# Reshaping a minibinder for methylenetetrahydrofolate reductase

The target is methylenetetrahydrofolate reductase from Fusobacteriales.

Target sequence: MKNKVEAGTDFLTSQMFFDNDIFIKFKEKAEKLDIKVPLVAGIMPVTNAKQIKRIIELSKCSVPQKLDKLLEKYGDNPESMKKAGIMYASEQIIELLAYGIKGIHIYTMNKPEIAKEIMKNIEFAR

Starting binder: GVEIEFDAATNTAIITYNGNTYPVGLPRAPSSPDRTGVFSFLAMDDDENLYRFRLRRDGDTLTVLSVERLN

Predicted complex (target, then binder):
Amino acid sequence: MKNKVEAGTDFLTSQMFFDNDIFIKFKEKAEKLDIKVPLVAGIMPVTNAKQIKRIIELSKCSVPQKLDKLLEKYGDNPESMKKAGIMYASEQIIELLAYGIKGIHIYTMNKPEIAKEIMKNIEFAR
Amino acid sequence: GVEIEFDAATNTAIITYNGNTYPVGLPRAPSSPDRTGVFSFLAMDDDENLYRFRLRRDGDTLTVLSVERLN
Repeated sequence: MKNKVEAGTDFLTSQMFFDNDIFIKFKEKAEKLDIKVPLVAGIMPVTNAKQIKRIIELSKCSVPQKLDKLLEKYGDNPESMKKAGIMYASEQIIELLAYGIKGIHIYTMNKPEIAKEIMKNIEFAR
Repeated sequence: GVEIEFDAATNTAIITYNGNTYPVGLPRAPSSPDRTGVFSFLAMDDDENLYRFRLRRDGDTLTVLSVERLN
């Protein structure tokens, strides 16, 4: 049975997360509350440092040290940040699939070429 | 009340409800009249209260339809 990974579709998602453990813990808590709705992990590719930093500032969401270091190192170089963000999102998805998560959605952020690259990276795990 | 900060350039929003903030990625705006633009997401606050937010996207307008506490 293939794991389901999609981009650009309507569905029920979690709030945004940058740390997979946040999503896994959230899913476990929802299951303990007997919520049977199929929950899809929504992955936001972290490819634009300015946009991600603004989201973090406004929402005060948790950022893993790994991502914070990528933003510090590559954030001022748009091409480097784009490549680093594609790899980060690809690794997020591979790890979630390994944990048995069945539904993954990649937010396109009006840049479908980024989602296309991620889909290529994870093809082996689908 | 629910407050929304929508960023159309990144297709994201920050939802504020009862002093907590929830970043969320958005679906694309509907492209035909028979798509409602309604979507839902689940969010949890620091006290482990679980909420379902129902929203409607209509172009660059985002409307909260309901917030339901699930626990």

Every structure here is computed, and every binding outcome is a prediction from a modeled interface, not a measurement.

## The loops and the central strands

The first candidate, Thr10→Phe/Ser32→Asp, shows a predicted gain in affinity and becomes the current lead. In a binder loop, Thr10 rests against the target's Gln51 and Met109, while Phe10 lies against Asn48 and Gln51. Position 32 makes no lasting contact either way, so the ring's broader surface is the likelier cause, though it is not tested alone.

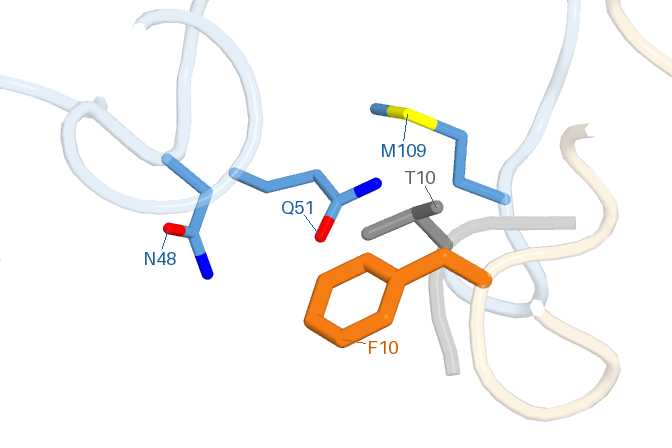
Thr10→Phe near target Asn48, Gln51 and Met109, with the old side chain gray, the new one orange and the target's residues blue. Only one of the repeated predictions is pictured each time, with dashes for its possible hydrogen bonds; only those that persist from model to model count as bonds in the text.

The Asp34→Leu/Phe41→Asp/Leu50→Ile variant is predicted to bind more weakly than the current lead. The binder docks differently: Leu34 finds target Phe11, position 41 moves from target Gln15 to Tyr107 and Thr108, and position 50 leaves target Phe26, Lys29 and Leu33 for Arg54. Giving up that largely hydrophobic helix face may be part of the cost.

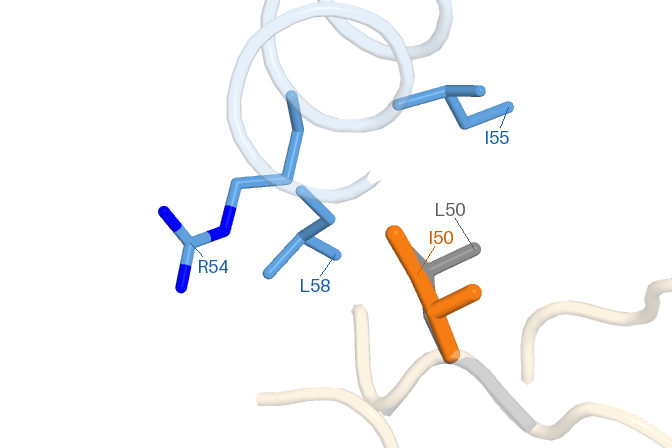
Leu50→Ile near target Arg54, Ile55 and Leu58, with the old binder laid onto the new pose.

With Gly25→Pro/Phe41→Tyr, predicted affinity falls sharply. In the lead, Gly25 grazes target Met16, Met44 and Tyr107, and Phe41 touches target Gln15. The variant has no reliable docked structure to compare. Proline lacks a backbone NH and could disturb the third strand.

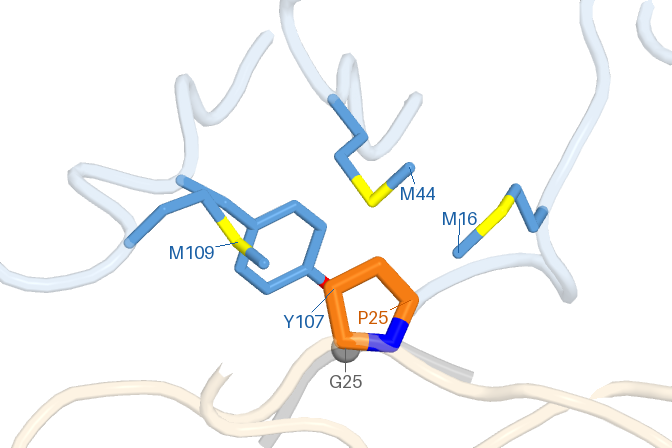
Gly25→Pro with target Met16, Met44, Tyr107 and Met109.

Thr21→Gln/Tyr22→Ser, on the same strand, brings a computed loss in affinity. Thr21 sits against target Ser59 and hydrogen-bonds to its backbone, whereas the longer Gln21 bonds to the backbone of Leu58. Ser22 gains a hydrogen bond to target Gln15, but binder Ala9 loses its backbone bond to target Asn110. The new bonds apparently do not repay what is lost.

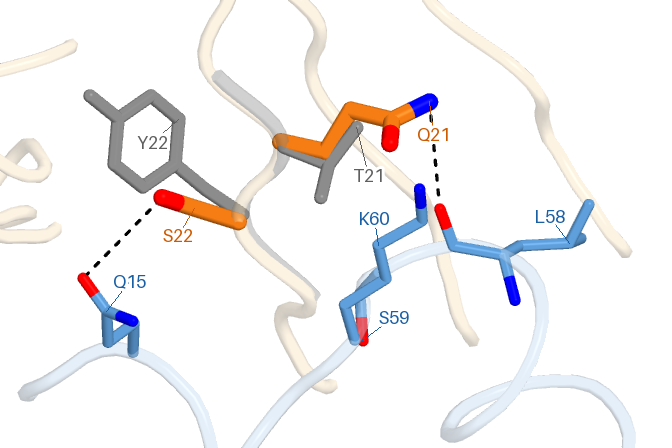
Thr21→Gln/Tyr22→Ser with target Gln15, Leu58, Ser59 and Lys60.

The Leu42→Phe/Leu50→Glu variant is modeled as a weaker binder than the lead. Phe42 keeps the backbone pairing with target Thr13 and Gln15 and stays on Phe26, trading Leu39 for Leu12. Glu50 retains target Lys29 but loses Phe26 and Leu33. A carboxylate probably suits that oily surface poorly, although either mutation could contribute.

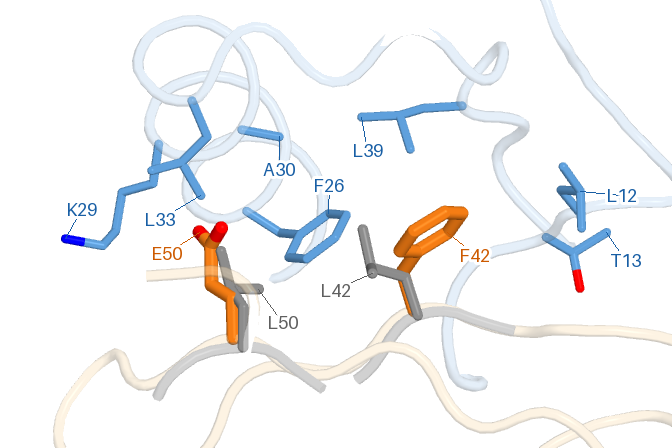
Leu42→Phe/Leu50→Glu with target Leu12, Phe26, Lys29, Leu33 and Leu39.

With Phe41→Tyr/Ala43→Val, predicted affinity rises substantially, making this the current lead. On the fourth strand, the ring at 41 shifts from target Gln15 to Thr13. Val43 keeps alanine's contact with Gln15, and binder Val24 joins it, although Leu42 loses its backbone bond there. Snugger packing and valine's preference for strands may both help. Since Tyr41 is acceptable here, proline becomes the main suspect in the earlier Gly25→Pro/Phe41→Tyr result.

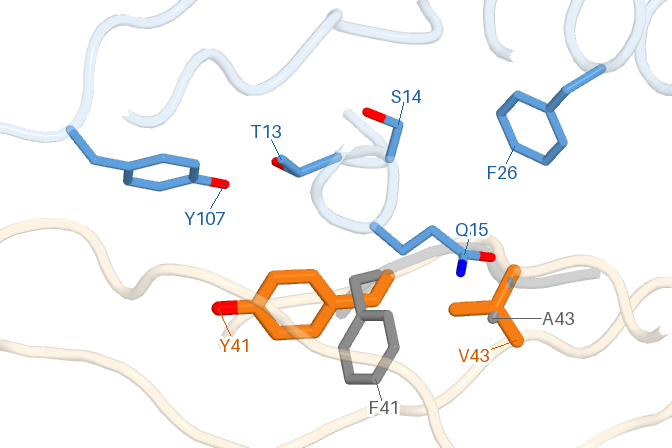
Phe41→Tyr/Ala43→Val with target Thr13, Ser14, Gln15, Phe26 and Tyr107.

## Around the target's Met16, Tyr107 and Gln51

Pro23→Val/Val24→Trp gives a large predicted loss in affinity. Pro23 pairs its backbone with target Met16 and nestles among Met16, Ile55 and Ser59. Val23 loses the pairing and the Ser59 contact, and binder Thr21 loses its hydrogen bond to Ser59. Trp24 simply stays on target Gln15. Proline may set the shape these bonds need, or tryptophan's bulk may displace the strand.

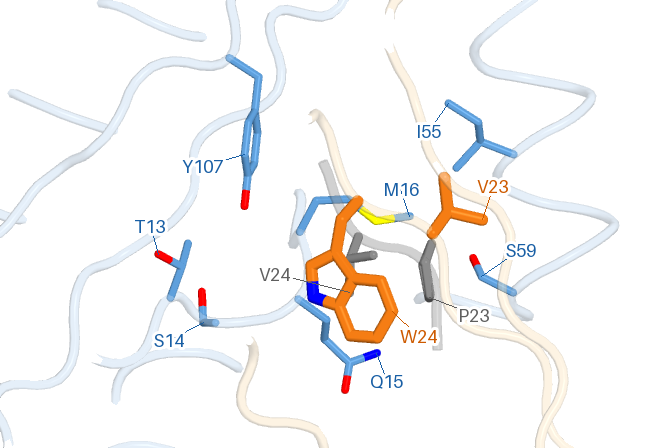
Pro23→Val/Val24→Trp with target Gln15, Met16, Ile55 and Ser59.

The Gly25→Tyr/Pro27→Ala variant is expected to bind far more weakly than the lead. Gly25's backbone hydrogen bond to target Tyr107 gives way to tyrosine packing against Met16, Met44, Tyr107 and Met109. Ala27 also leans on Tyr107, while binder Ala9 loses its bond to target Asn110. The added contact may amount to crowding.

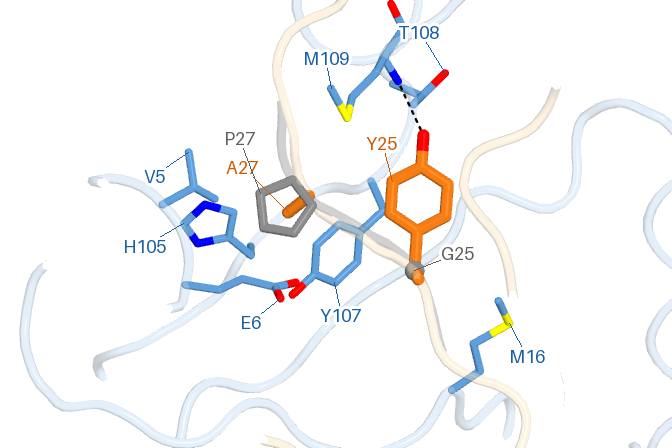
Gly25→Tyr/Pro27→Ala with target Met16, His105, Tyr107 and Met109.

For Asp7→Gly/Phe10→Leu, computed affinity decreases. Phe10 touches target Gln51, but Leu10 finds no stable partner, and position 7 has none before or after. Nearby, binder Glu5 loses its salt bridge to target Arg54, and Ala9 its bond to target Asn110. A smaller side chain and a flexible glycine plausibly loosen this loop.

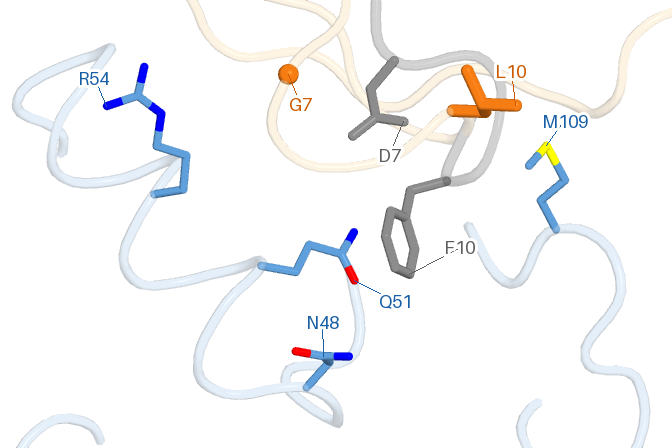
Asp7→Gly/Phe10→Leu with target Asn48, Gln51, Arg54 and Met109.

Ala9→Lys/Gly25→Leu/Val38→Arg produces a steep loss in modeled affinity. Lys9 keeps the backbone bond to target Asn110, and Arg38 loses valine's faint contact with target Gly8 and Thr9. Leu25 presses against target Met16, Gly42, Met44 and Tyr107, without glycine's hydrogen bond. Proline, tyrosine and leucine at 25 all accompany large predicted losses, suggesting that this spot needs glycine, though none is tested alone.

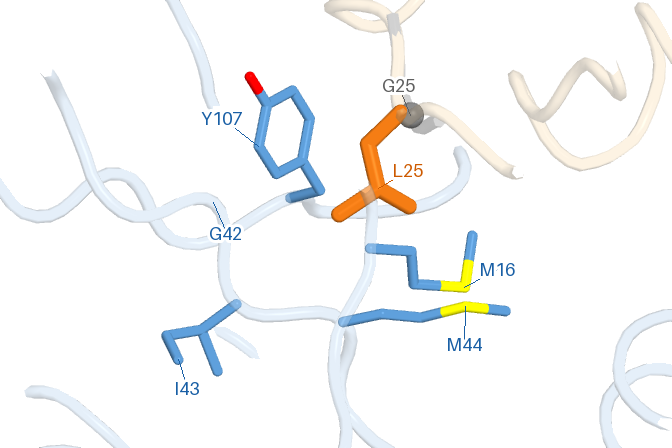
Gly25→Leu with target Met16, Gly42, Met44 and Tyr107.

The Ile14→Val/Val24→Ala/Leu26→Met variant is predicted to be a much weaker binder than the lead. Val14 keeps target Leu58 and adds Ser59, Ala24 lets go of target Gln15, and position 26 still only brushes target Tyr107. The binder shifts, separating its Pro23 from target Ile55 and its Leu42 from target Leu39. Trimming side chains may remove support that seats the sheet.

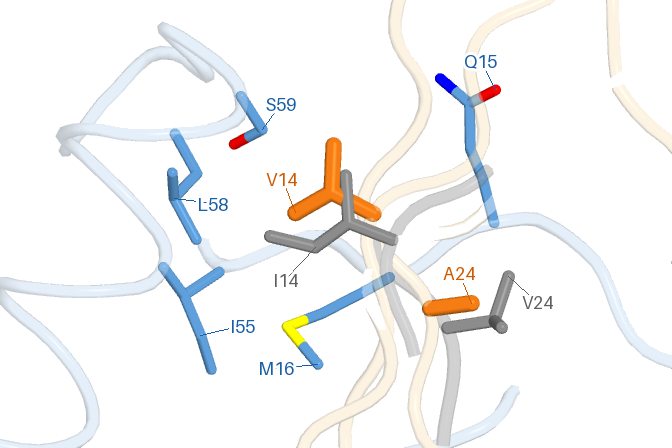
Ile14→Val/Val24→Ala with target Gln15, Met16, Ile55, Leu58 and Ser59.

## The target's N-terminal loop and Arg54 helix

With Asp34→Ser/Arg35→Lys, predicted affinity is about level, and the lead stays. This binder loop gives up Asp34's glancing contact with target Asn3 and Arg35's packing against Val5, so those contacts seem to matter little.

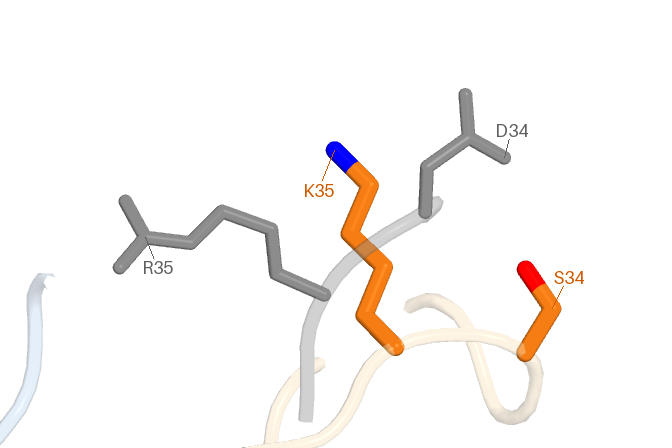
Asp34→Ser/Arg35→Lys, with the old binder laid onto the new pose and no target residue close enough to draw.

Thr36→Tyr/Glu48→Arg yields no clear change in computed affinity and is not kept. Thr36 only skims target Val5, whereas Tyr36 lies along Lys4, Val5 and Glu6 and pairs its backbone with Val5 and Ala7. Arg48 still touches target Lys29 but cannot form glutamate's salt bridge. The effects may cancel, or both may be small.

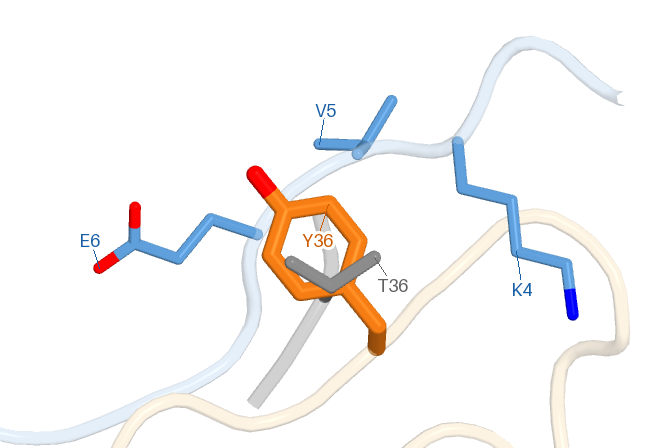
Thr36→Tyr with target Lys4, Val5 and Glu6.

The Leu26→Phe/Val38→Ala variant is predicted to bind much like the lead, which stays in place. Position 26 remains at the fringe of target Tyr107, and Ala38 drops a marginal contact with target Gly8 and Thr9. Neither change appears to alter much buried surface.

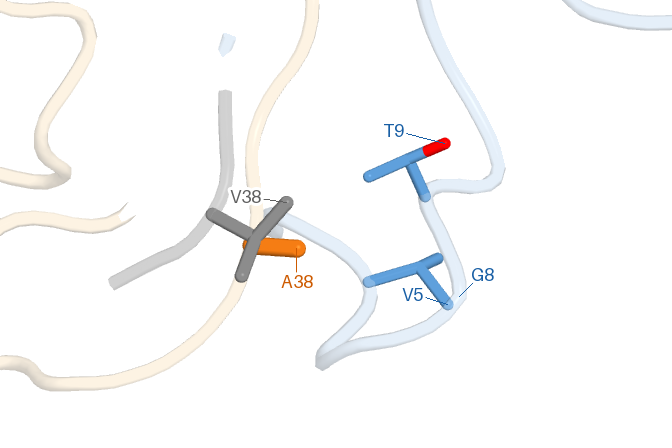
Val38→Ala with target Val5, Gly8 and Thr9.

With Glu5→Arg/Val24→Ile/Val38→Ile, modeled affinity increases, and this candidate becomes the current lead. Arg5 replaces a salt bridge to target Arg54 with a nearby like charge, but it also rests against Leu58. Ile24 stays on target Gln15, and Ile38 reaches target Glu6. Binder Phe10, Thr12 and Ile14 pick up target Asn48, Ile55 and Ser59, respectively. The combined packing seems to outweigh any repulsion.

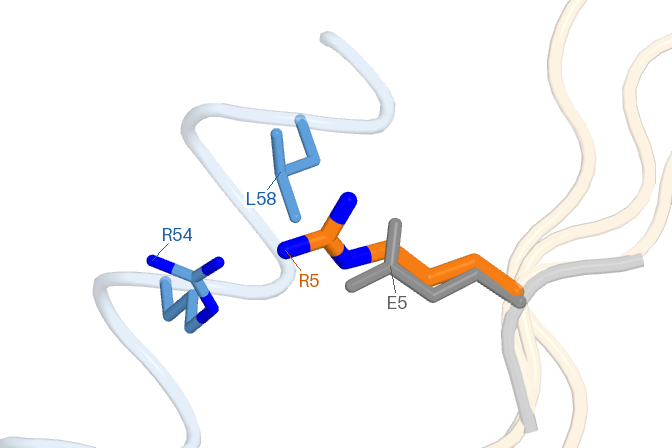
Glu5→Arg with target Arg54 and Leu58.

The binder mutations Arg5→Tyr/Arg54→Ala leave predicted affinity essentially unchanged and are not carried forward. Tyr5 keeps target Leu58 and hydrogen-bonds to the target's Arg54. The binder's own Arg54 has only a slight contact with target Glu6 to lose. Relieving the like-charge pairing brings no evident benefit, perhaps because binder Pro23 also slips off target Ile55.

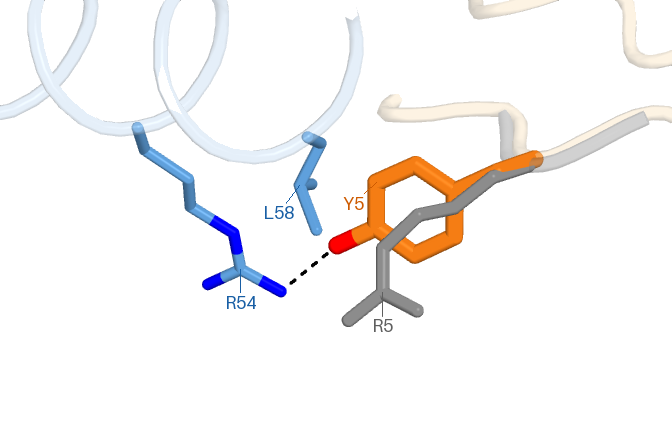
Arg5→Tyr with target Arg54 and Leu58.

## The interface as a whole

The best design carries Glu5→Arg/Thr10→Phe/Val24→Ile/Ser32→Asp/Val38→Ile/Phe41→Tyr/Ala43→Val. It is predicted to bind far better than the starting binder, with a confidently modeled interface.

Final binder: GVEIRFDAAFNTAIITYNGNTYPIGLPRAPSDPDRTGIFSYLVMDDDENLYRFRLRRDGDTLTVLSVERLN

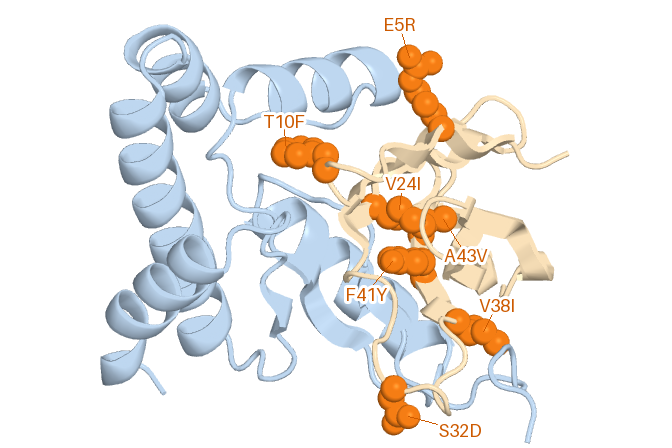
The final complex, with the target pale blue, the binder pale orange and the side chains that differ from the start as orange spheres.

The predictions favor a binder anchored by backbone hydrogen bonds: Ser40 and Leu42 to target Thr13, Met44 to target Gln15, Pro23 to target Met16, Gly25 to target Tyr107 and Ala9 to target Asn110. Binder Thr21 adds a bond to the backbone of target Ser59.

Around that frame, they favor aromatic rings at binder positions 10 and 41, branched hydrophobic side chains at 24 and 43 against target Gln15, and leucines at 42 and 50 on the patch around target Phe26. At position 5, arginine and tyrosine both reach target Leu58, and the original salt bridge appears dispensable.

Because the mutations come in groups, the warnings are inferences too. The models argue against replacing Gly25, disturbing positions 21 to 23, shrinking 10 or 24, putting tryptophan at 24, or placing an acidic side chain at 41 or 50.